# Substitutions in a nanobody directed at a DUF3224 domain-containing protein

Target, a DUF3224 domain-containing protein or one domain of it: MEEDNMSLSARFRVDGFEPRHVTGLDVDWVSVLTFAKTFTDGILGHASTLFMSAGDEGARSYVATERITGRTDDGRQGSITVQHGGLESDPASWFGHIVPKTGTDDFADWSGSARILHDDQGAYFEITLT

Starting nanobody, numbered sequentially along the chain: QVQLQESGGGLVQPGGSLRLSCAASGSIFRDNTMGWYRQTPGNQRELVATITSRGKTNYADSLKGRFTISRENAENTVYLQMNSLKPEDTAIYYCKYYAEFIHEGKLDYWGQGTQVTVSS

Modelled complex:
Amino acid sequence: MEEDNMSLSARFRVDGFEPRHVTGLDVDWVSVLTFAKTFTDGILGHASTLFMSAGDEGARSYVATERITGRTDDGRQGSITVQHGGLESDPASWFGHIVPKTGTDDFADWSGSARILHDDQGAYFEITLT
Amino acid sequence: QVQLQESGGGLVQPGGSLRLSCAASGSIFRDNTMGWYRQTPGNQRELVATITSRGKTNYADSLKGRFTISRENAENTVYLQMNSLKPEDTAIYYCKYYAEFIHEGKLDYWGQGTQVTVSS
């Protein structure tokens, strides 16, 4: 019997982005962006993402903090905060966590992993509650 | 968010040359790829050339070194120098701006296209 049947895959697209100036960080070795995302499957909703990346093509790395707001297929709804990242060319480095006690409404007690993976249809969050 | 303006198309005789330009404006991510695609009626857009923000180029095999892509990052502008033009190069040439946000996904933006016609 599974301990928690709250595993899901949440598919999204990036709708837009904005470069951000960070006072005291006017340098070429790091980029800071915000994203707007729409979640289209698993969770239906939206997200705002603060994204920071470094490195050259093929050897880049990123970290992000993200607020996802939406509804799951079973009708639960709310928001969670996720921090995630990894090295572009090393899948073993890819990570993500739901920040505990940041959830709202039906997601208030959500905690566990939430990292971005890829399949033939593109990027999605693999979410595993614990 | 990103807007693209192509210019430099027109009518040219076989063997002639044209230089296409595409300027990107709006929200620019410095790690991007710009490039050119072309399309004839009834066909899908096909790759002509791309260039990354760091200058790495990629060309369609069939162009045999006749086309050269370059860019000016200070102006967010990409160029396509087309030499030894042939009638089969007649097409609408589209500029593309492409950003890939590592694992997060990607965004494409396309220009409206500029017509290149090669005929005697």

All structures and effects on binding described here were computed, not measured.

## I28D + G105L

Binder I28 in CDR1 grazed target F17 and P19, while G105 in CDR3 lay at the edge of target V14. The variant was predicted to bind far worse than the starting design, the initial baseline. No reliable pose emerged, so neither the added charge nor the added bulk could be singled out.

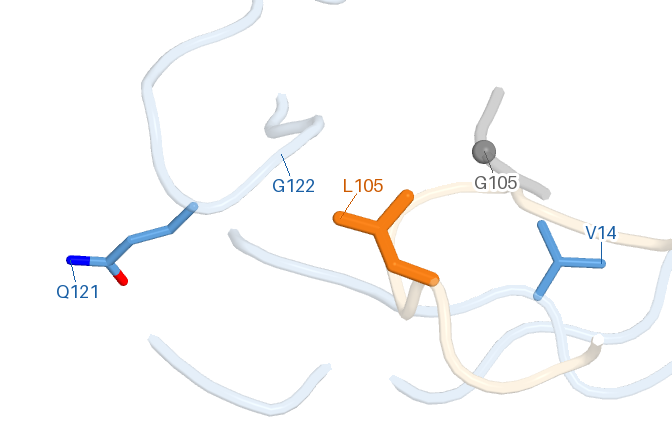
G105L near target V14, with the variant overlaid on the earlier pose (old side chain gray, new orange, target residues blue). Dashes in these pictures mark polar contacts in a single prediction; the discussion ignores those that don't recur across predictions.

## I28R + I102A

Binder I28 was peripheral, whereas I102 in CDR3 packed against target F51, R60, S61, Y62 and E88. The pair was expected to hurt. The nanobody adopted a different pose, with R28 against target F17 and A102 against target Y62 and W94. Alanine may have been too small to hold the original arrangement.

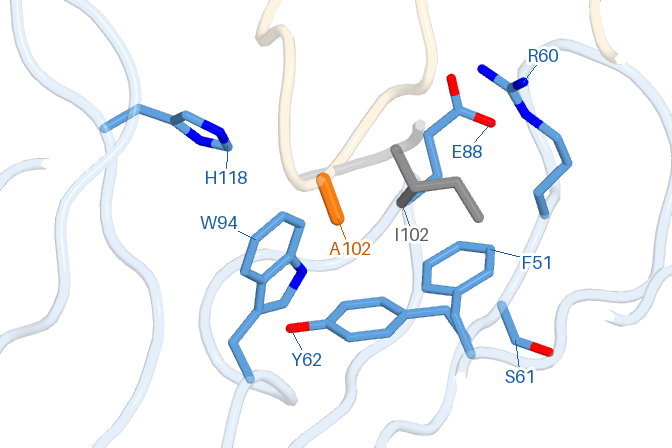
I102A with target F51, R60, Y62, E88 and W94.

## R54K + F101Y

Binder R54 in CDR2 formed a salt bridge with target D56, and F101 in CDR3 occupied a hydrophobic patch comprising target V14, F17, L33, F35 and F51. Predicted binding worsened. K54 hardly reached target D56, Y101 lost target V14 and F51, and nearby CDR3 contacts loosened. The tyrosine hydroxyl may have suited this nonpolar surface poorly.

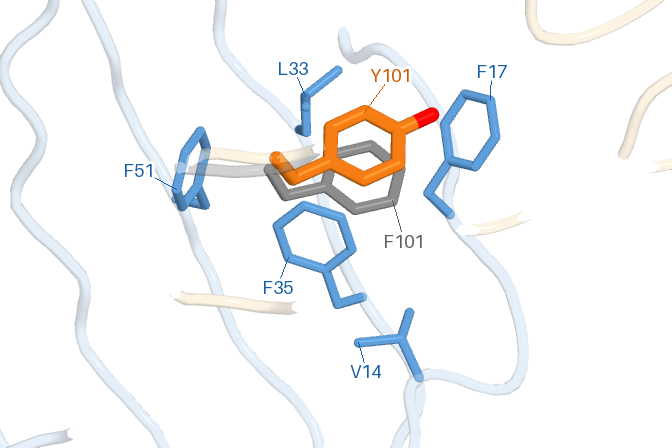
F101Y among target V14, F17, L33, F35 and F51.

## R30A + I102T

Binder R30 in CDR1 hydrogen-bonded to target S31 and the backbone of target D28, while I102 packed around target Y62. This combination was expected to hurt greatly. It yielded no dependable pose, although the loss of hydrogen-bond donors and of hydrophobic bulk were both plausible causes.

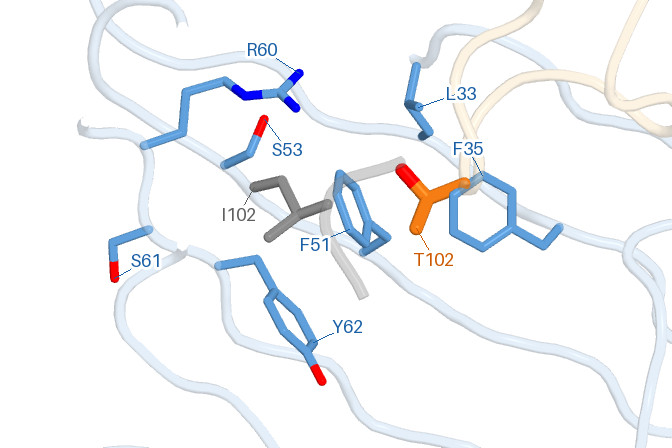
I102T near target F51, R60 and Y62, with the variant overlaid on the earlier pose.

## Y97H + F101S

In CDR3, Y97 only brushed target F17, whereas F101 covered the hydrophobic patch. The variant was predicted to bind far worse and could not be placed with confidence. Replacing a well-packed ring with a small polar side chain was the likelier cause.

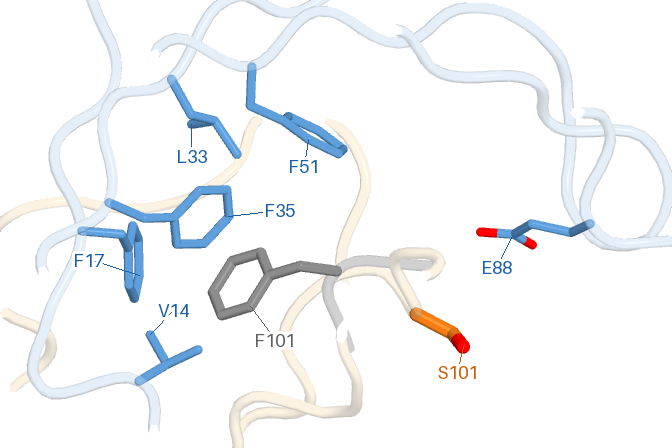
F101S with target V14, F17, L33, F35 and F51.

## F29S + H103Q

Binder F29 in CDR1 rested on target F17 and L33. H103 in CDR3 contacted target Y62, E88, W94, I116 and H118, hydrogen-bonding to W94 and, through the backbone, to H118. Predicted binding was essentially unchanged, and the baseline stayed. S29 retained only target F17, while Q103 kept target Y62, W94, I116 and the backbone bond. Either both substitutions were tolerated or their effects cancelled.

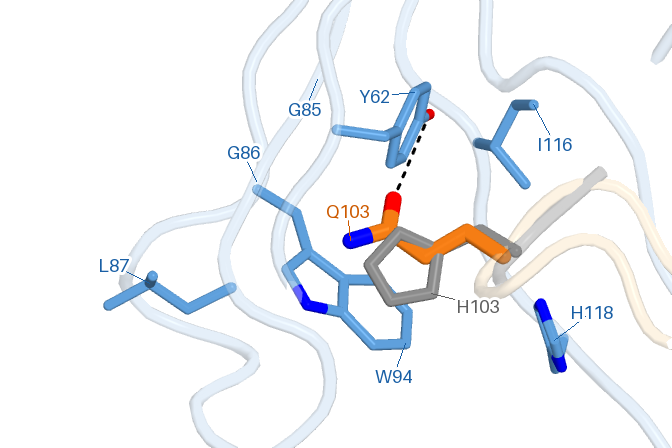
H103Q beside target Y62, W94, I116 and H118.

## K56R + E100D

Binder K56 in CDR2 had no stable contact, and E100 in CDR3 made a backbone hydrogen bond to target R60. The variant was predicted to bind better and became the baseline. D100 kept that bond and added a salt bridge to target R60, despite lying near the like-charged target E88. R56 only grazed target E57, making the new charge pair the more probable explanation.

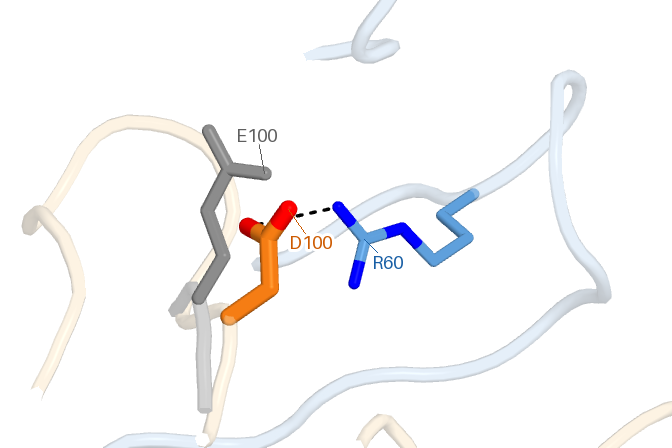
E100D beside target R60.

## D31N + I102V

In the new baseline, binder D31 in CDR1 also formed a salt bridge with target R60, and I102 contacted target R60, Y62 and E88. These substitutions were expected to hurt. V102 kept the same partners, but N31 traded the salt bridge for a hydrogen bond to target S31, suggesting that the lost charge mattered.

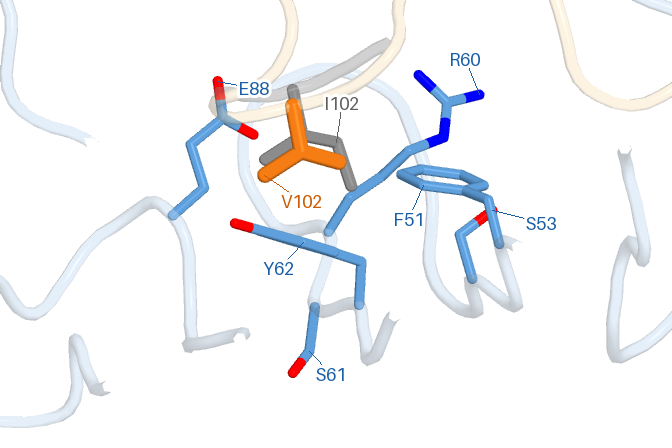
I102V with target R60, Y62 and E88.

## F29W + T52S

Binder F29 now packed against target F17, S31 and L33, while T52 in CDR2 skimmed target E57. No appreciable change was predicted, and neither substitution was kept. W29 preserved the packing and hydrogen-bonded to target S31, but binder S27 lost target F17, possibly offsetting that gain.

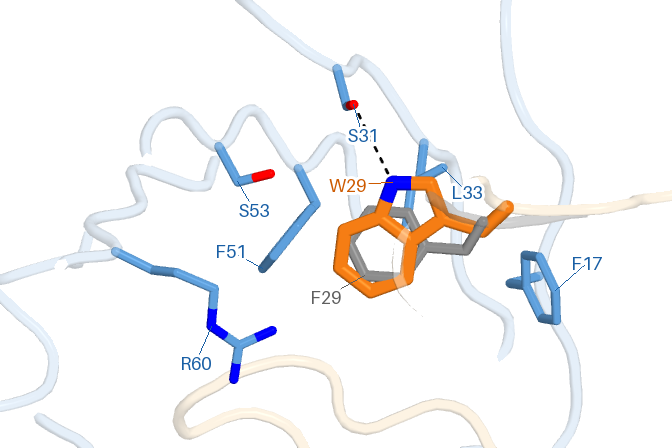
F29W against target F17, S31 and L33.

## F29L + Y109R

Binder F29 and, more lightly, Y109 in CDR3 both touched target F17. The variant was predicted to bind worse. L29 retained only target L33, and R109 lay loosely near target D15 and G16. Binder D31 also lost its salt bridge to target R60, so reduced packing and weaker charge pairing may both have contributed.

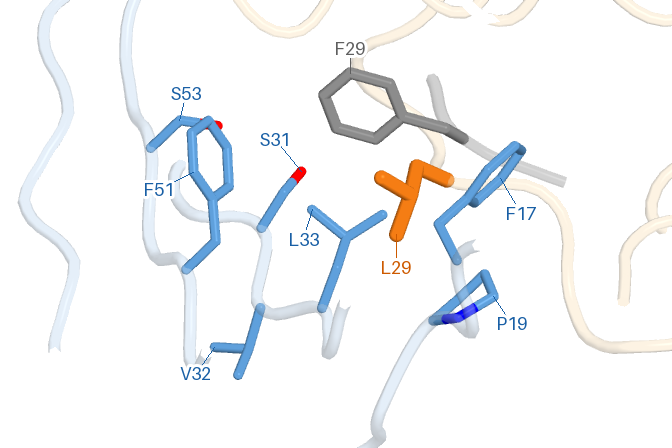
F29L near target F17, S31 and L33.

## F29R + D100T

Binder F29 lay on target F17, S31 and L33, and D100 paired with target R60. A large loss of binding was predicted. R29 hydrogen-bonded to target S53 but sat close to target R60, which T100 scarcely touched. The likely problem was that this arginine had lost an acidic partner and gained a repelling neighbor.

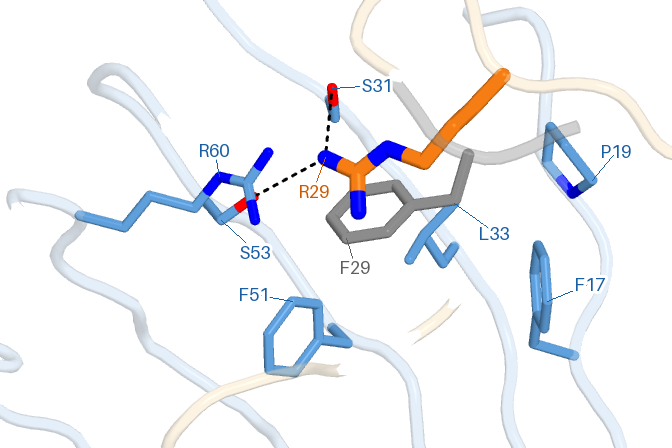
F29R with target F17, L33, S53 and R60.

## F101Y + I102T

Binder F101 packed against target F17, L33 and F35, and I102 against target R60, Y62 and E88. Together the substitutions were expected to hurt severely. Y101 stayed on the patch, but T102 left target R60 and Y62, hydrogen-bonding instead to target E88 and H118. Binder S27 lost target F17 and E18. The new polar bonds apparently could not replace the lost contacts.

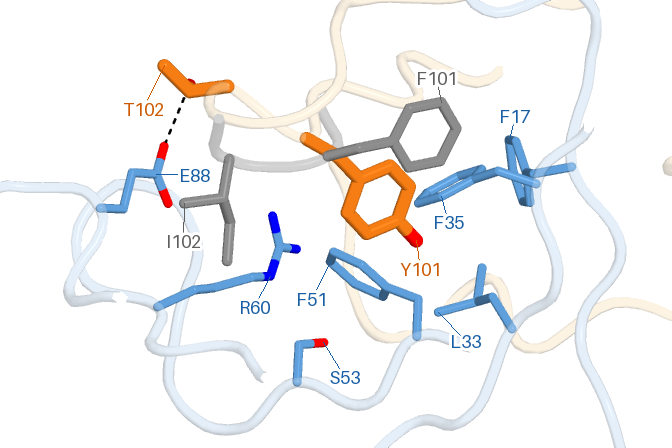
F101Y + I102T with target F17, L33, F35, R60 and E88.

## D31F + R54K

Binder D31 and R54 formed salt bridges with target R60 and D56, respectively. The modelled variant bound worse. Both bridges disappeared, although F31 packed against target D28, V30 and S31, and K54 still touched target D56. Binder S27 also disengaged. As with D31N, removing an acid from target R60 was a plausible cost.

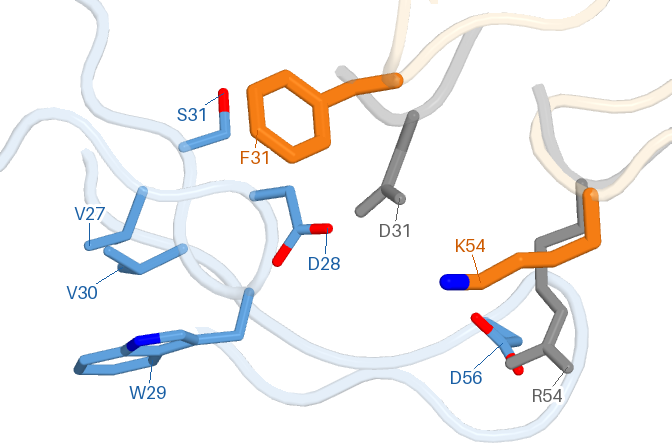
D31F + R54K near target D28, V30, S31 and D56, with the old binder overlaid on the new pose.

## S27N + Y109H

Binder S27 in CDR1 hydrogen-bonded to target E18 and the backbone of target F17, whose residue Y109 also brushed. The pair was expected to make little difference and was not retained. N27 kept the backbone bond and packed along target F17, E18 and P19, while H109 made no lasting contact. This edge of the interface seemed tolerant.

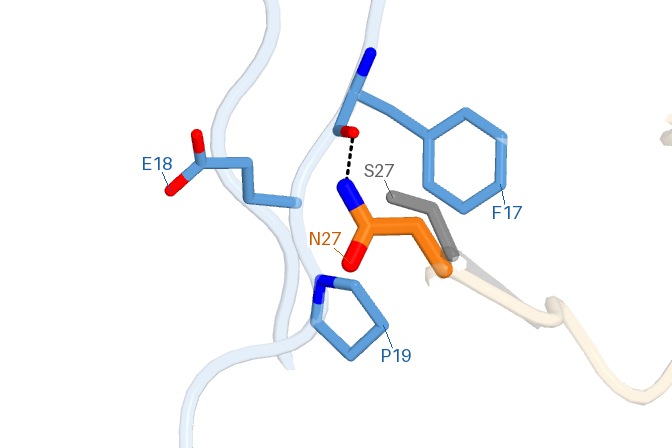
S27N alongside target F17, E18 and P19.

## F29L + F101M

Binder F29 and F101 shared target F17 and L33. With both replaced, the nanobody was predicted to bind worse. L29 lost target S31, M101 lost target L33, and the salt bridge from binder D31 to target R60 again broke. Hydrophobicity alone may have been insufficient, with shape also mattering.

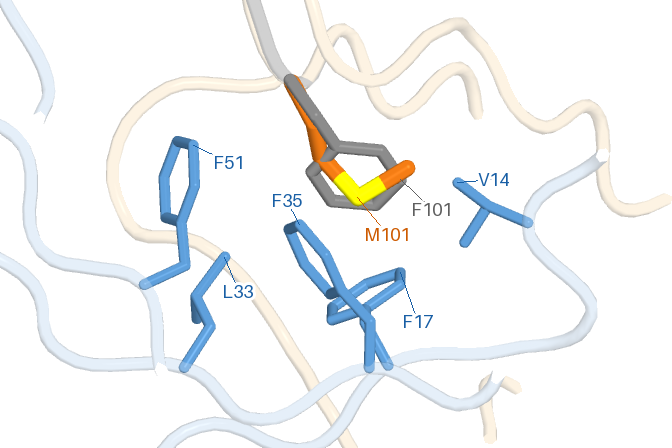
F101M among target V14, F17, L33, F35 and F51.

## R54G + H103Q

Binder R54 paired with target D56, while H103 contacted target Y62, W94, I116 and H118. The substitutions were expected to help, and both entered the baseline. Q103 kept all four partners and the backbone bond to target H118, though not the hydrogen bond to target W94. G54 gave up the salt bridge, which was evidently dispensable here. Binder D31 gained packing on target R60, and E104 on target Y62. Glycine may have let the loops settle differently, but the contacts did not clearly explain the improvement.

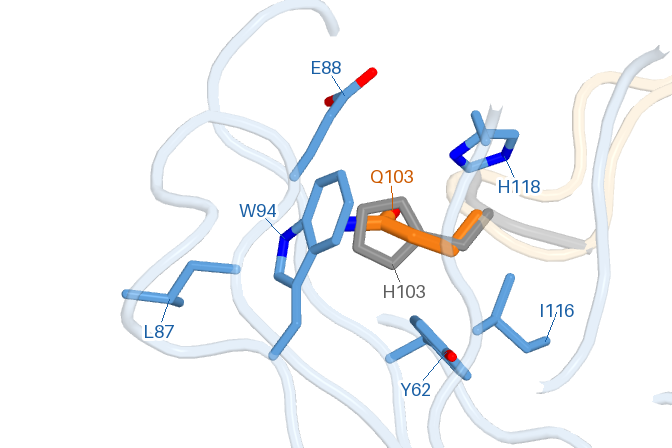
H103Q with target Y62, W94, I116 and H118.

## D100E + I102L

Binder D100 held target R60 through a salt bridge and a backbone hydrogen bond, and I102 packed against target R60, S61, Y62 and E88. Predicted binding remained about level, leaving the baseline in place. E100 kept the salt bridge without the backbone bond, and L102 preserved every packing partner. Conserving charge and hydrophobic size appeared sufficient.

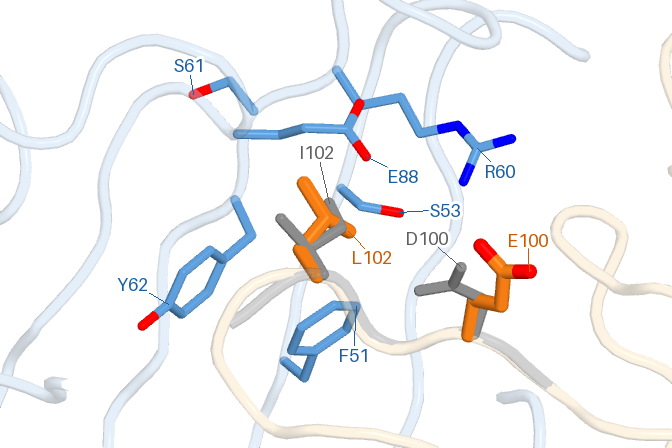
D100E + I102L with target R60, S61, Y62 and E88.

## The resulting design

The best design carried R54G + K56R + E100D + H103Q and was predicted to bind far better than the starting nanobody, with moderate confidence in the modelled interface.

Its sequence was: QVQLQESGGGLVQPGGSLRLSCAASGSIFRDNTMGWYRQTPGNQRELVATITSGGRTNYADSLKGRFTISRENAENTVYLQMNSLKPEDTAIYYCKYYADFIQEGKLDYWGQGTQVTVSS

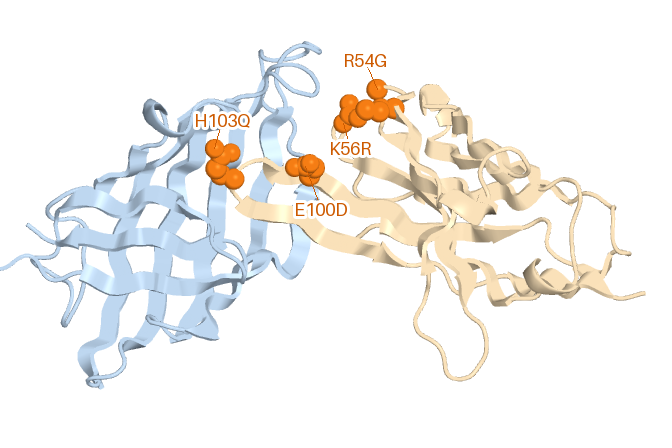
The final complex, with the target pale blue, the binder pale orange and side chains that differ from the start as orange spheres.

## What the target favored

Because substitutions came in pairs, individual preferences remained inferences. The predictions favored an interface centered on CDR3, with phenylalanine at binder position 101 covering target V14, F17, L33, F35 and F51, and isoleucine or leucine at 102 against target R60, S61, Y62 and E88. Glutamine suited binder position 103, beside target W94 and H118. Binder E104, paired with target K37, and L107, along target V14 to G16, contributed contacts but were never varied.

Acids at binder positions 31 and 100 were favored around target R60. In the final model, binder R30 paired with target D56 and R56 with target E57, while position 54 needed no positive charge. Binder position 29 accepted phenylalanine, tryptophan and, alongside H103Q, serine, whereas variants with leucine or arginine fared worse. The predictions argued against replacing binder F101, placing smaller or polar residues at 102, and removing acids or adding positive charge near target R60.